# Varying a minibinder against NusB

Our target is transcription antitermination factor NusB.

Target sequence: MKSKNDPRHQQRIKSIQALFAWGITGNLDDDTISPVIGEISKIDDLIKTAAPKWPIEQINKVELAILRYAIWELKNQPQTPPKVIIDEAIEISKEFCDTNSSAFVNAVLGNIYKKQNG

Starting minibinder: MTKAEKIAELTARFERVFDEQMAAPDPDRPGYSPEEFARREAGFRRLYGQALQQVIERERAKP

Co-folded model of the target and the binder:
Amino acid sequence: MKSKNDPRHQQRIKSIQALFAWGITGNLDDDTISPVIGEISKIDDLIKTAAPKWPIEQINKVELAILRYAIWELKNQPQTPPKVIIDEAIEISKEFCDTNSSAFVNAVLGNIYKKQNG
Amino acid sequence: MTKAEKIAELTARFERVFDEQMAAPDPDRPGYSPEEFARREAGFRRLYGQALQQVIERERAKP
Repeated sequence: MKSKNDPRHQQRIKSIQALFAWGITGNLDDDTISPVIGEISKIDDLIKTAAPKWPIEQINKVELAILRYAIWELKNQPQTPPKVIIDEAIEISKEFCDTNSSAFVNAVLGNIYKKQNG
Repeated sequence: MTKAEKIAELTARFERVFDEQMAAPDPDRPGYSPEEFARREAGFRRLYGQALQQVIERERAKP
């Protein structure tokens, strides 16, 4: 079980909050998420492929921020086990969203990881 | 646009998104239990509030 005081968990939450705010404002004022935003088109394409029934505009904005950050980690943090990335995204969705949100996050990330790694 | 006007516009945008997220049930998600609804509201309120506060503080810090 991960502690709420885990610095890595807290940093993920802060990054997701910044992405959430960016999704609302369009303002790139936070350097911690600049790498994620630089790849946002590719990240969103992966989401569209994994969840084709859900236009990006119709995805819950909190769920979307969680997905965008997790996908960026899957693409760019090979030293972090994919299971850790996916489990963290699910835990954060449980913390800030509902049961249906965590199921959606799990399904999307599982699809993306499976496609990338077989 | 003045700093105060920009902060007011950003606040209204966050409030609109929060209201949309709380008001529209997902048609594929038949009724939440009261406990799940309360958890969703509390979590969204916390995330929205913290995110909005960060945006306001950044605007206030600008020259």

Every structure and binding outcome here is a computed prediction, with no measurement behind it.

## Step 1: F14K

Given F14K, the model would expect diminished binding. Phe14, on the binder's first helix, rests against the target's Ala21, Ile24 and Thr25. With lysine there, the binder can no longer be placed reliably, perhaps because this largely nonpolar patch offers nothing to balance a charge. We keep phenylalanine.

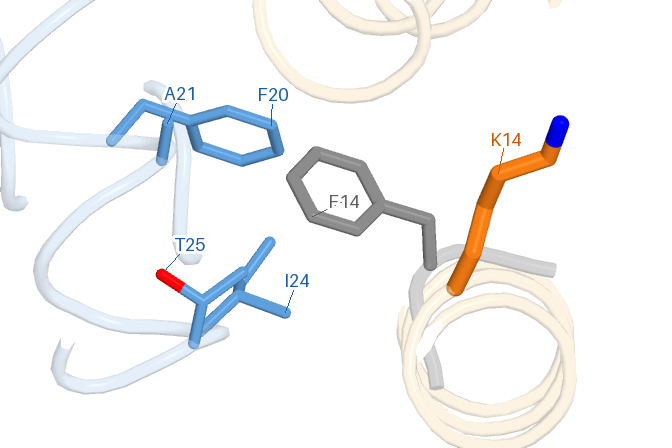
F14K, with the old side chain in gray, the new one in orange, and target Phe20, Ala21, Ile24 and Thr25 in blue. The close-ups each come from a single predicted structure, whose polar contacts are dashed; some don't hold up in repeat predictions, and the text doesn't count them.

## Step 2: R29E

Think of R29E as roughly neutral for predicted binding. Arg29, in the binder's loop, forms salt bridges with target Glu63 and Asp98 and leans on Asn100. Glutamate finds no lasting partner, so the contacts don't explain why the cost is so small. The starting design remains the running best.

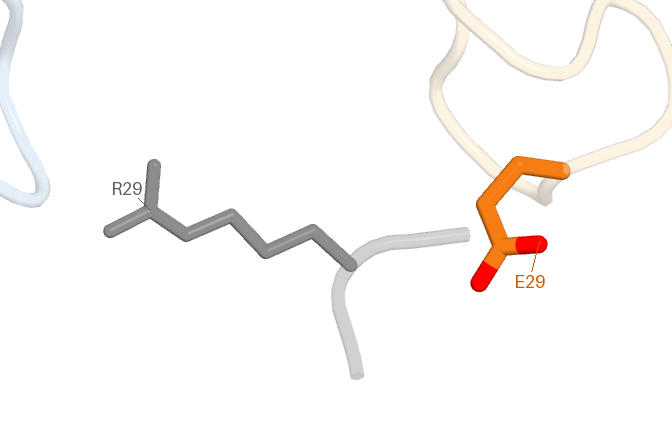
R29E, with the old binder overlaid on the new pose and no target residue near enough to draw.

## Step 3: D28L

D28L makes predicted binding stronger. Aspartate at this loop position only grazes target Trp54, whereas leucine settles against both Trp54 and Phe104. Those aromatic rings plausibly prefer a greasy neighbor to a carboxylate that wants to stay in water. We carry Leu28 forward.

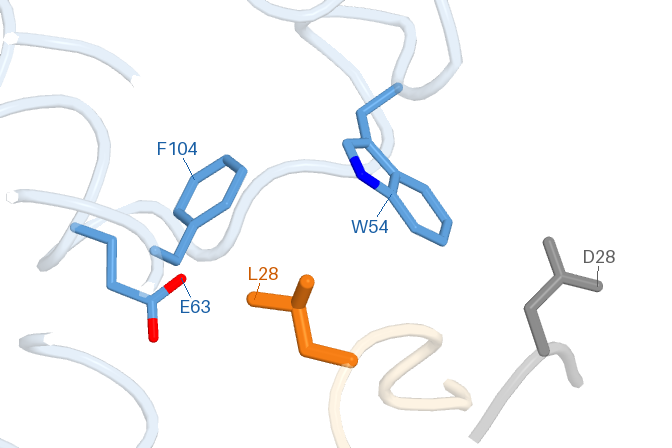
D28L beside target Trp54, Glu63 and Phe104, with the old binder overlaid on the new pose.

## Step 4: R29E beside Leu28

Given R29E on this new background, we would expect diminished binding. The binder loses arginine's salt bridge to target Asp98 and its hydrogen bond to Ser101, and its own Leu28 slips off target Phe104. Arginine may matter more now that it has a leucine to help hold in place. Notice that the same change can fare differently with different neighbors. Arg29 stays.

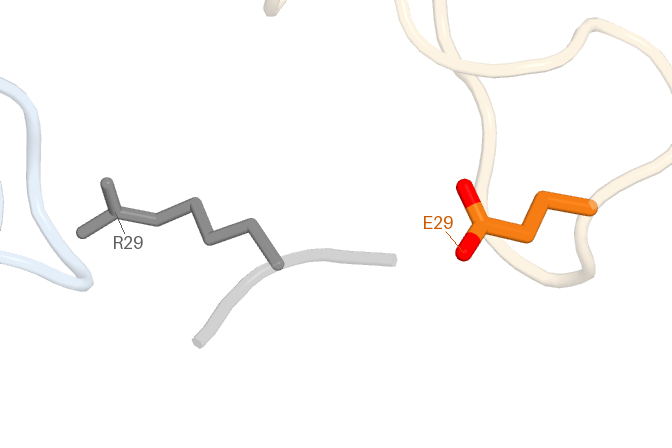
R29E, with the earlier binder superimposed on the new pose and no target residue within drawing range.

## Step 5: Q21D

Think of Q21D as a predicted upgrade to binding. Gln21, on the binder's first helix, lies against target Asn60 and hydrogen-bonds to the backbone of Lys61, while the shorter aspartate hardly reaches Asn60. Elsewhere, binder Leu47 regains a contact with target Gln17, and binder Phe44 loses its packing against target Phe96. These trades offer no clear explanation, but Asp21 joins the running best.

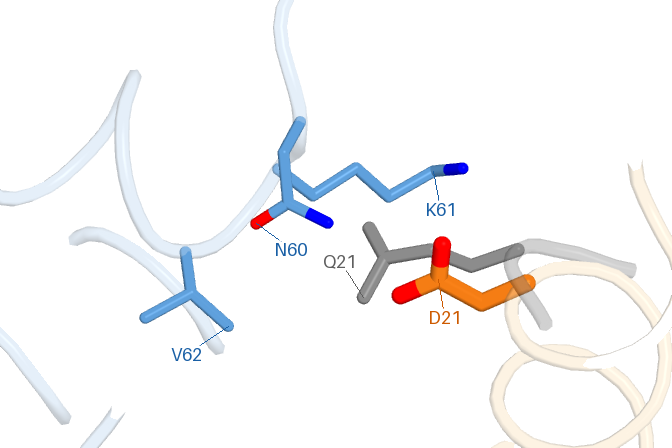
Q21D near target Asn60, Lys61 and Val62.

## Step 6: L28D

L28D makes modelled binding weaker. Restoring aspartate gives up the contact with target Trp54 and leaves only a glancing touch on Asn100. Binder Asp26 also ends up near target Asp98, where the negative charges may repel. This agrees with step 3, and we keep leucine.

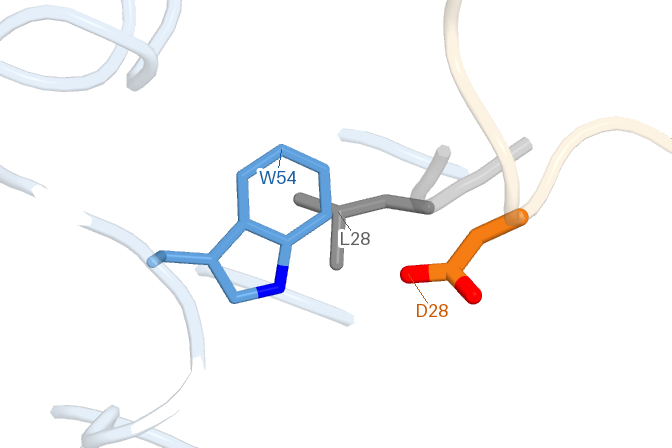
L28D next to target Trp54, with the old binder overlaid on the new pose.

## Step 7: R46F

Given R46F, the model would expect sharply diminished binding. Arg46, on the binder's second helix, donates a hydrogen bond to the backbone of target Glu95 and lies along Phe96. With phenylalanine, no trustworthy arrangement of the complex emerges. A phenyl ring cannot supply that bond, which may be the trouble. We retain Arg46.

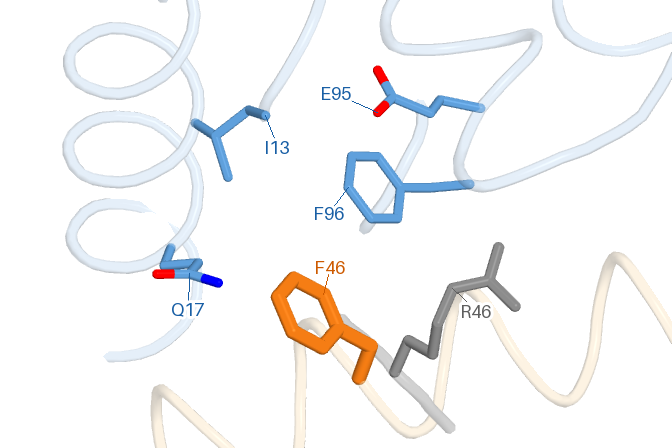
R46F with target Ile13, Gln17, Glu95 and Phe96.

## Step 8: V55P

Think of V55P as a large downgrade to predicted binding. Binder Val55 only brushes target Ala21, and proline meets target Asp29 instead. But binder Gln54 loses its hydrogen bonds to target Lys14 and Gln17, and binder Leu47 also leaves Gln17. Proline lacks the backbone hydrogen a helix needs, so it probably distorts the second helix. Valine stays.

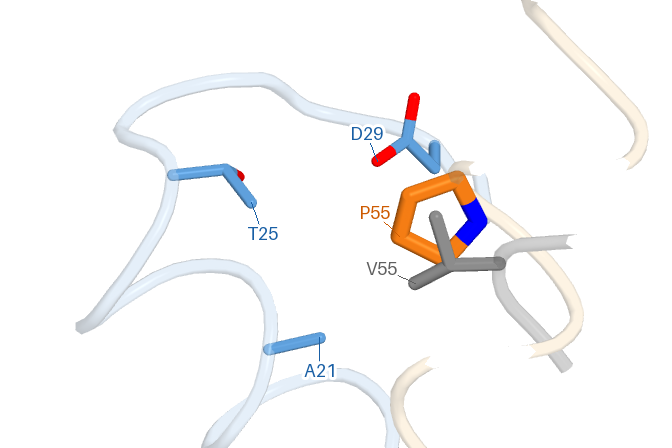
V55P among target Ala21, Thr25 and Asp29.

## Step 9: F44M+L47S

F44M+L47S makes computed binding weaker. On the second helix, Met44 keeps a backbone hydrogen bond to target Phe96 but drops phenylalanine's contacts with Asn60, Val62 and Cys97. Binder Ser47 hydrogen-bonds to target Gln17 but no longer reaches Phe20 as leucine does. Lost nonpolar contact is a reasonable suspect, though we cannot divide the blame. Neither change is kept.

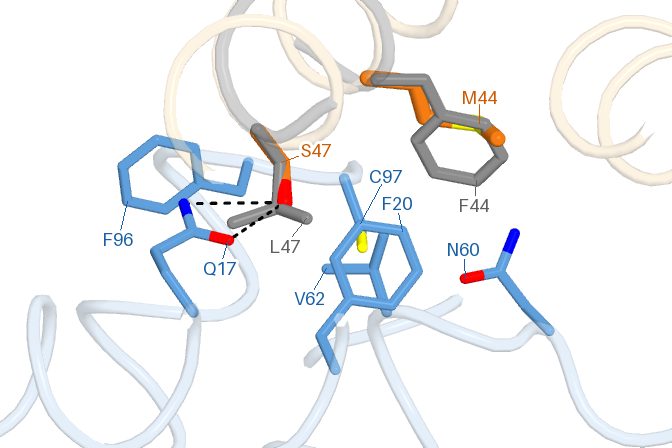
F44M+L47S facing target Gln17, Phe20, Asn60, Val62, Phe96 and Cys97.

## Step 10: L28F+G43K

Given L28F+G43K, we would expect diminished binding. In the loop, Phe28 loses leucine's hold on target Trp54. On the second helix, where glycine makes little contact, Lys43 hydrogen-bonds to the backbone of target Lys94 and Cys97, yet neighboring Phe44 loses its backbone bond to target Phe96. Either change could be responsible, and we leave both behind.

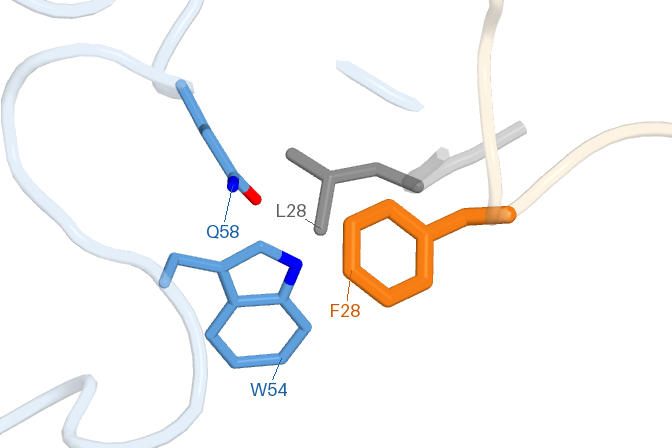
L28F near target Trp54 and Gln58.

## Step 11: R13S+F14L

Think of R13S+F14L as a major predicted downgrade. Binder Arg13 and Phe14 both lean on target Ile24, with arginine also bonding to its backbone and phenylalanine covering Ala21 and Thr25. Once both are shortened, the binder's placement becomes uncertain. The first helix may have too little left to grip with, so the running best stands.

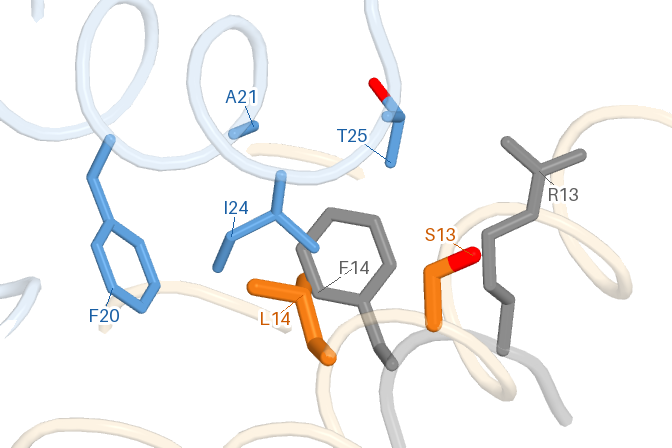
R13S+F14L opposite target Phe20, Ala21, Ile24 and Thr25.

## Step 12: D21Y+L28V+R29H

D21Y+L28V+R29H makes predicted binding much weaker. Binder Tyr21 makes fuller contact with target Asn60, and binder Val28 reaches both Trp54 and Phe104. Binder His29 hydrogen-bonds to target Glu63, but arginine's salt bridges to Glu63 and Asp98 are gone. A mostly neutral histidine may suit this acidic patch poorly, although no change is isolated here. We take none of them.

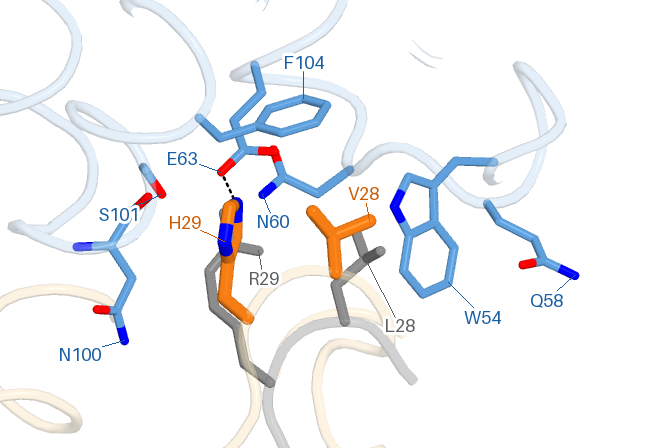
L28V+R29H with target Trp54, Glu63, Asn100, Ser101 and Phe104 among the residues drawn.

## Step 13: F44V

Given F44V, the model would expect improved binding. Valine preserves the backbone hydrogen bond to target Phe96 while giving up the ring's contacts with Asn60, Val62 and Cys97. The contacts don't account for the gain. They do suggest that the ring is dispensable, which shifts some suspicion in step 9 toward L47S. Val44 goes forward.

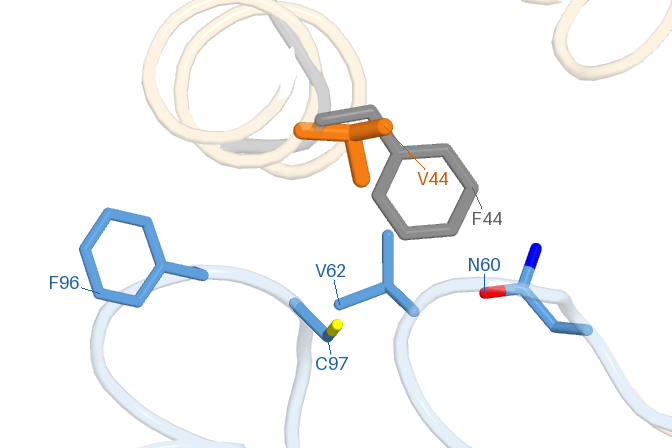
F44V beside target Asn60, Val62, Phe96 and Cys97.

## Step 14: R40F+L47F

Think of R40F+L47F as an upgrade to modelled binding. On the second helix, position 40 trades a salt bridge to target Asp98 and a hydrogen bond to Ser101 for ring contacts with Cys97 and Asp98. Binder Phe47 keeps leucine's target partners, Gln17, Phe20, Val62 and Phe96, and adds Ile16. It may fill this mostly hydrophobic pocket more completely, but the credit belongs to the pair, and both enter the running best.

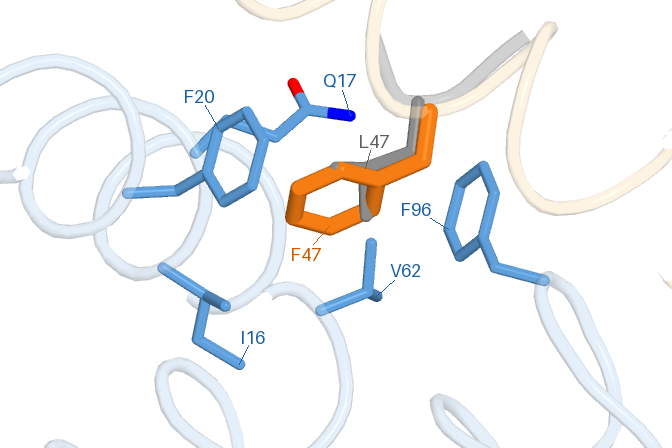
L47F amid target Ile16, Gln17, Phe20, Val62 and Phe96.

## Step 15: V44Q

V44Q makes little difference to predicted binding. Glutamine retains the backbone link to target Phe96, touches Val62, and adds hydrogen bonds to Asn60 and the Phe96 backbone. Those bonds may merely repay the cost of taking an amide out of water. We stay with valine.

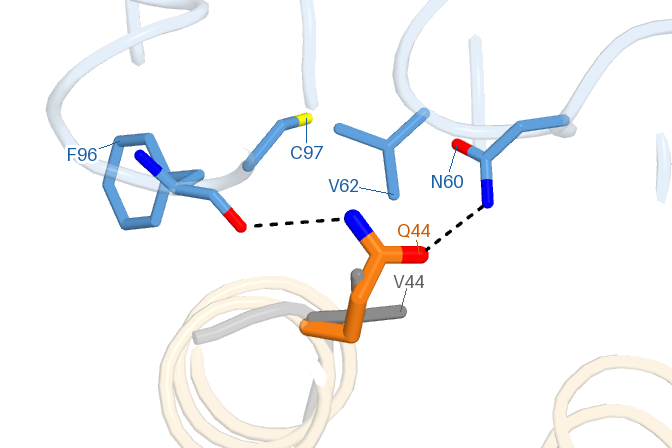
V44Q alongside target Asn60, Val62, Phe96 and Cys97.

## Step 16: F14R

Given F14R, we would expect greatly diminished binding. Phenylalanine sits on target Ala21 and Ile24, while arginine holds on to nothing consistently. Over on the second helix, binder Gln54 also lets go of target Lys14. As with lysine in step 1, a positive charge seems ill suited to this nonpolar surface. Phe14 remains.

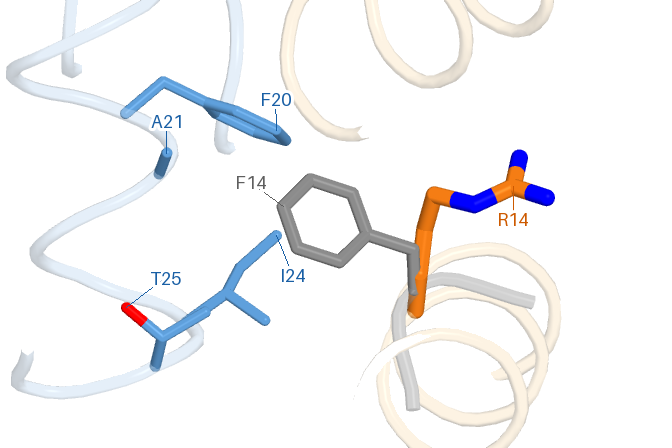
F14R facing target Phe20, Ala21, Ile24 and Thr25.

## Step 17: R58N

Think of R58N as about neutral for computed binding. Arg58, late in the binder's second helix, forms a salt bridge with target Asp30 and hydrogen-bonds to the backbone of Asp29. Asparagine simply rests against Asp29. Water may compete well for these peripheral bonds, making them cheap to lose. With no clear gain, we keep arginine.

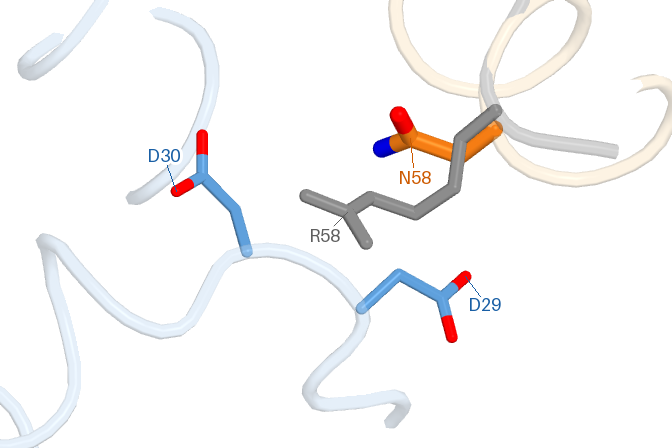
R58N by target Asp29 and Asp30.

## Step 18: R13L+D21Q+P30A

R13L+D21Q+P30A makes predicted binding stronger. Binder Leu13 stays against target Ile24 without arginine's backbone bond. Binder Gln21 hydrogen-bonds to the backbone of target Lys61, where aspartate bonds to Asn60. Loop position 30 has no persistent contact either way, and binder Phe14 gains target Phe20.

Since aspartate beats glutamine in step 5, the gain may come from the other changes or from the altered surroundings. We carry all three forward.

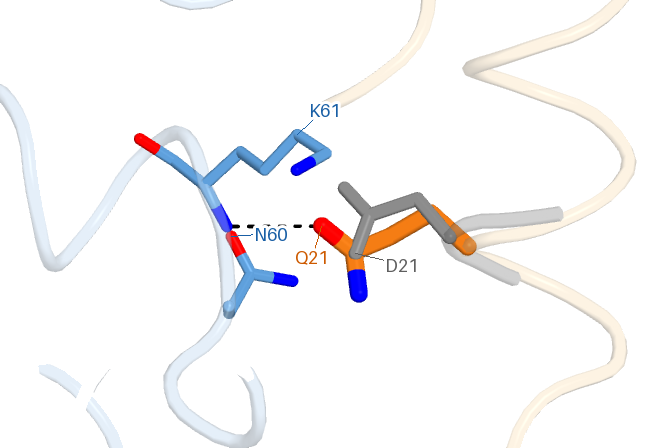
D21Q next to target Asn60 and Lys61.

## Step 19: F47I

Given F47I, the model would expect diminished binding. Isoleucine still meets target Phe20, Val62 and Phe96 but falls short of Ile16 and Gln17, and binder Val44 loses its backbone bond to target Phe96. This single change supports the idea that the pocket prefers a large ring. We keep Phe47.

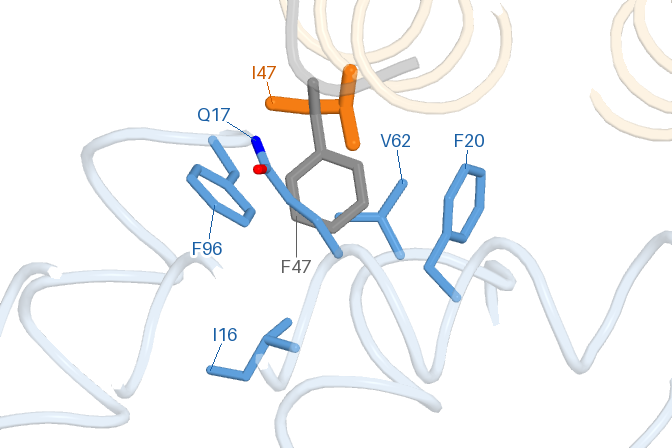
F47I among target Ile16, Gln17, Phe20, Val62 and Phe96.

## R13L+D28L+P30A+R40F+F44V+L47F

The best design overall is the one from step 18. It is predicted to bind far better than the start, and its interface is modelled with confidence.

Final sequence: MTKAEKIAELTALFERVFDEQMAAPDPLRAGYSPEEFARFEAGVRRFYGQALQQVIERERAKP

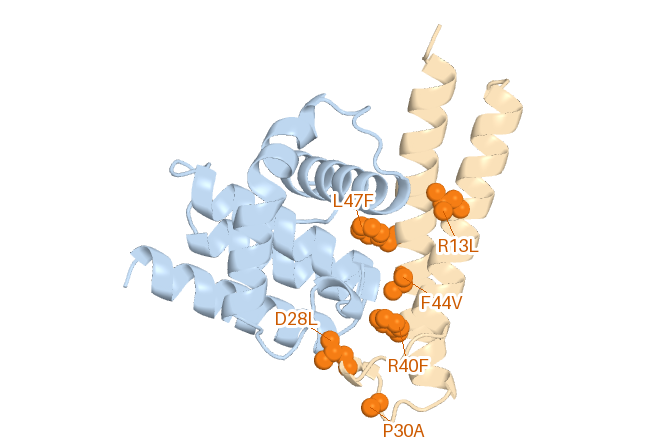
The whole final complex, with the target in pale blue, the binder in pale orange, and side chains that differ from the start as orange spheres.

So what does NusB want from a binder? The predictions favor well-fitted hydrophobic anchors: phenylalanine at binder position 14 against target Phe20, Ala21 and Ile24; leucine at 28 against target Trp54 and Phe104; and phenylalanine at 47 in the pocket lined by target Ile16, Phe20, Val62 and Phe96.

Around those anchors, they favor arginine at binder position 29, facing target Glu63 and Asp98, and arginine at 46, reaching the backbone of target Glu95. Position 44 bonds through its own backbone, and valine and glutamine serve about equally there. Binder Leu13, Ala30 and Phe40 have support only in combination with other changes, while the salt bridge from position 58 appears optional.

The predictions argue against a positive charge at 14, an acid at 28, an acid at 29 once Leu28 is present, phenylalanine at 46, a smaller side chain at 47, and proline at 55 within the second helix.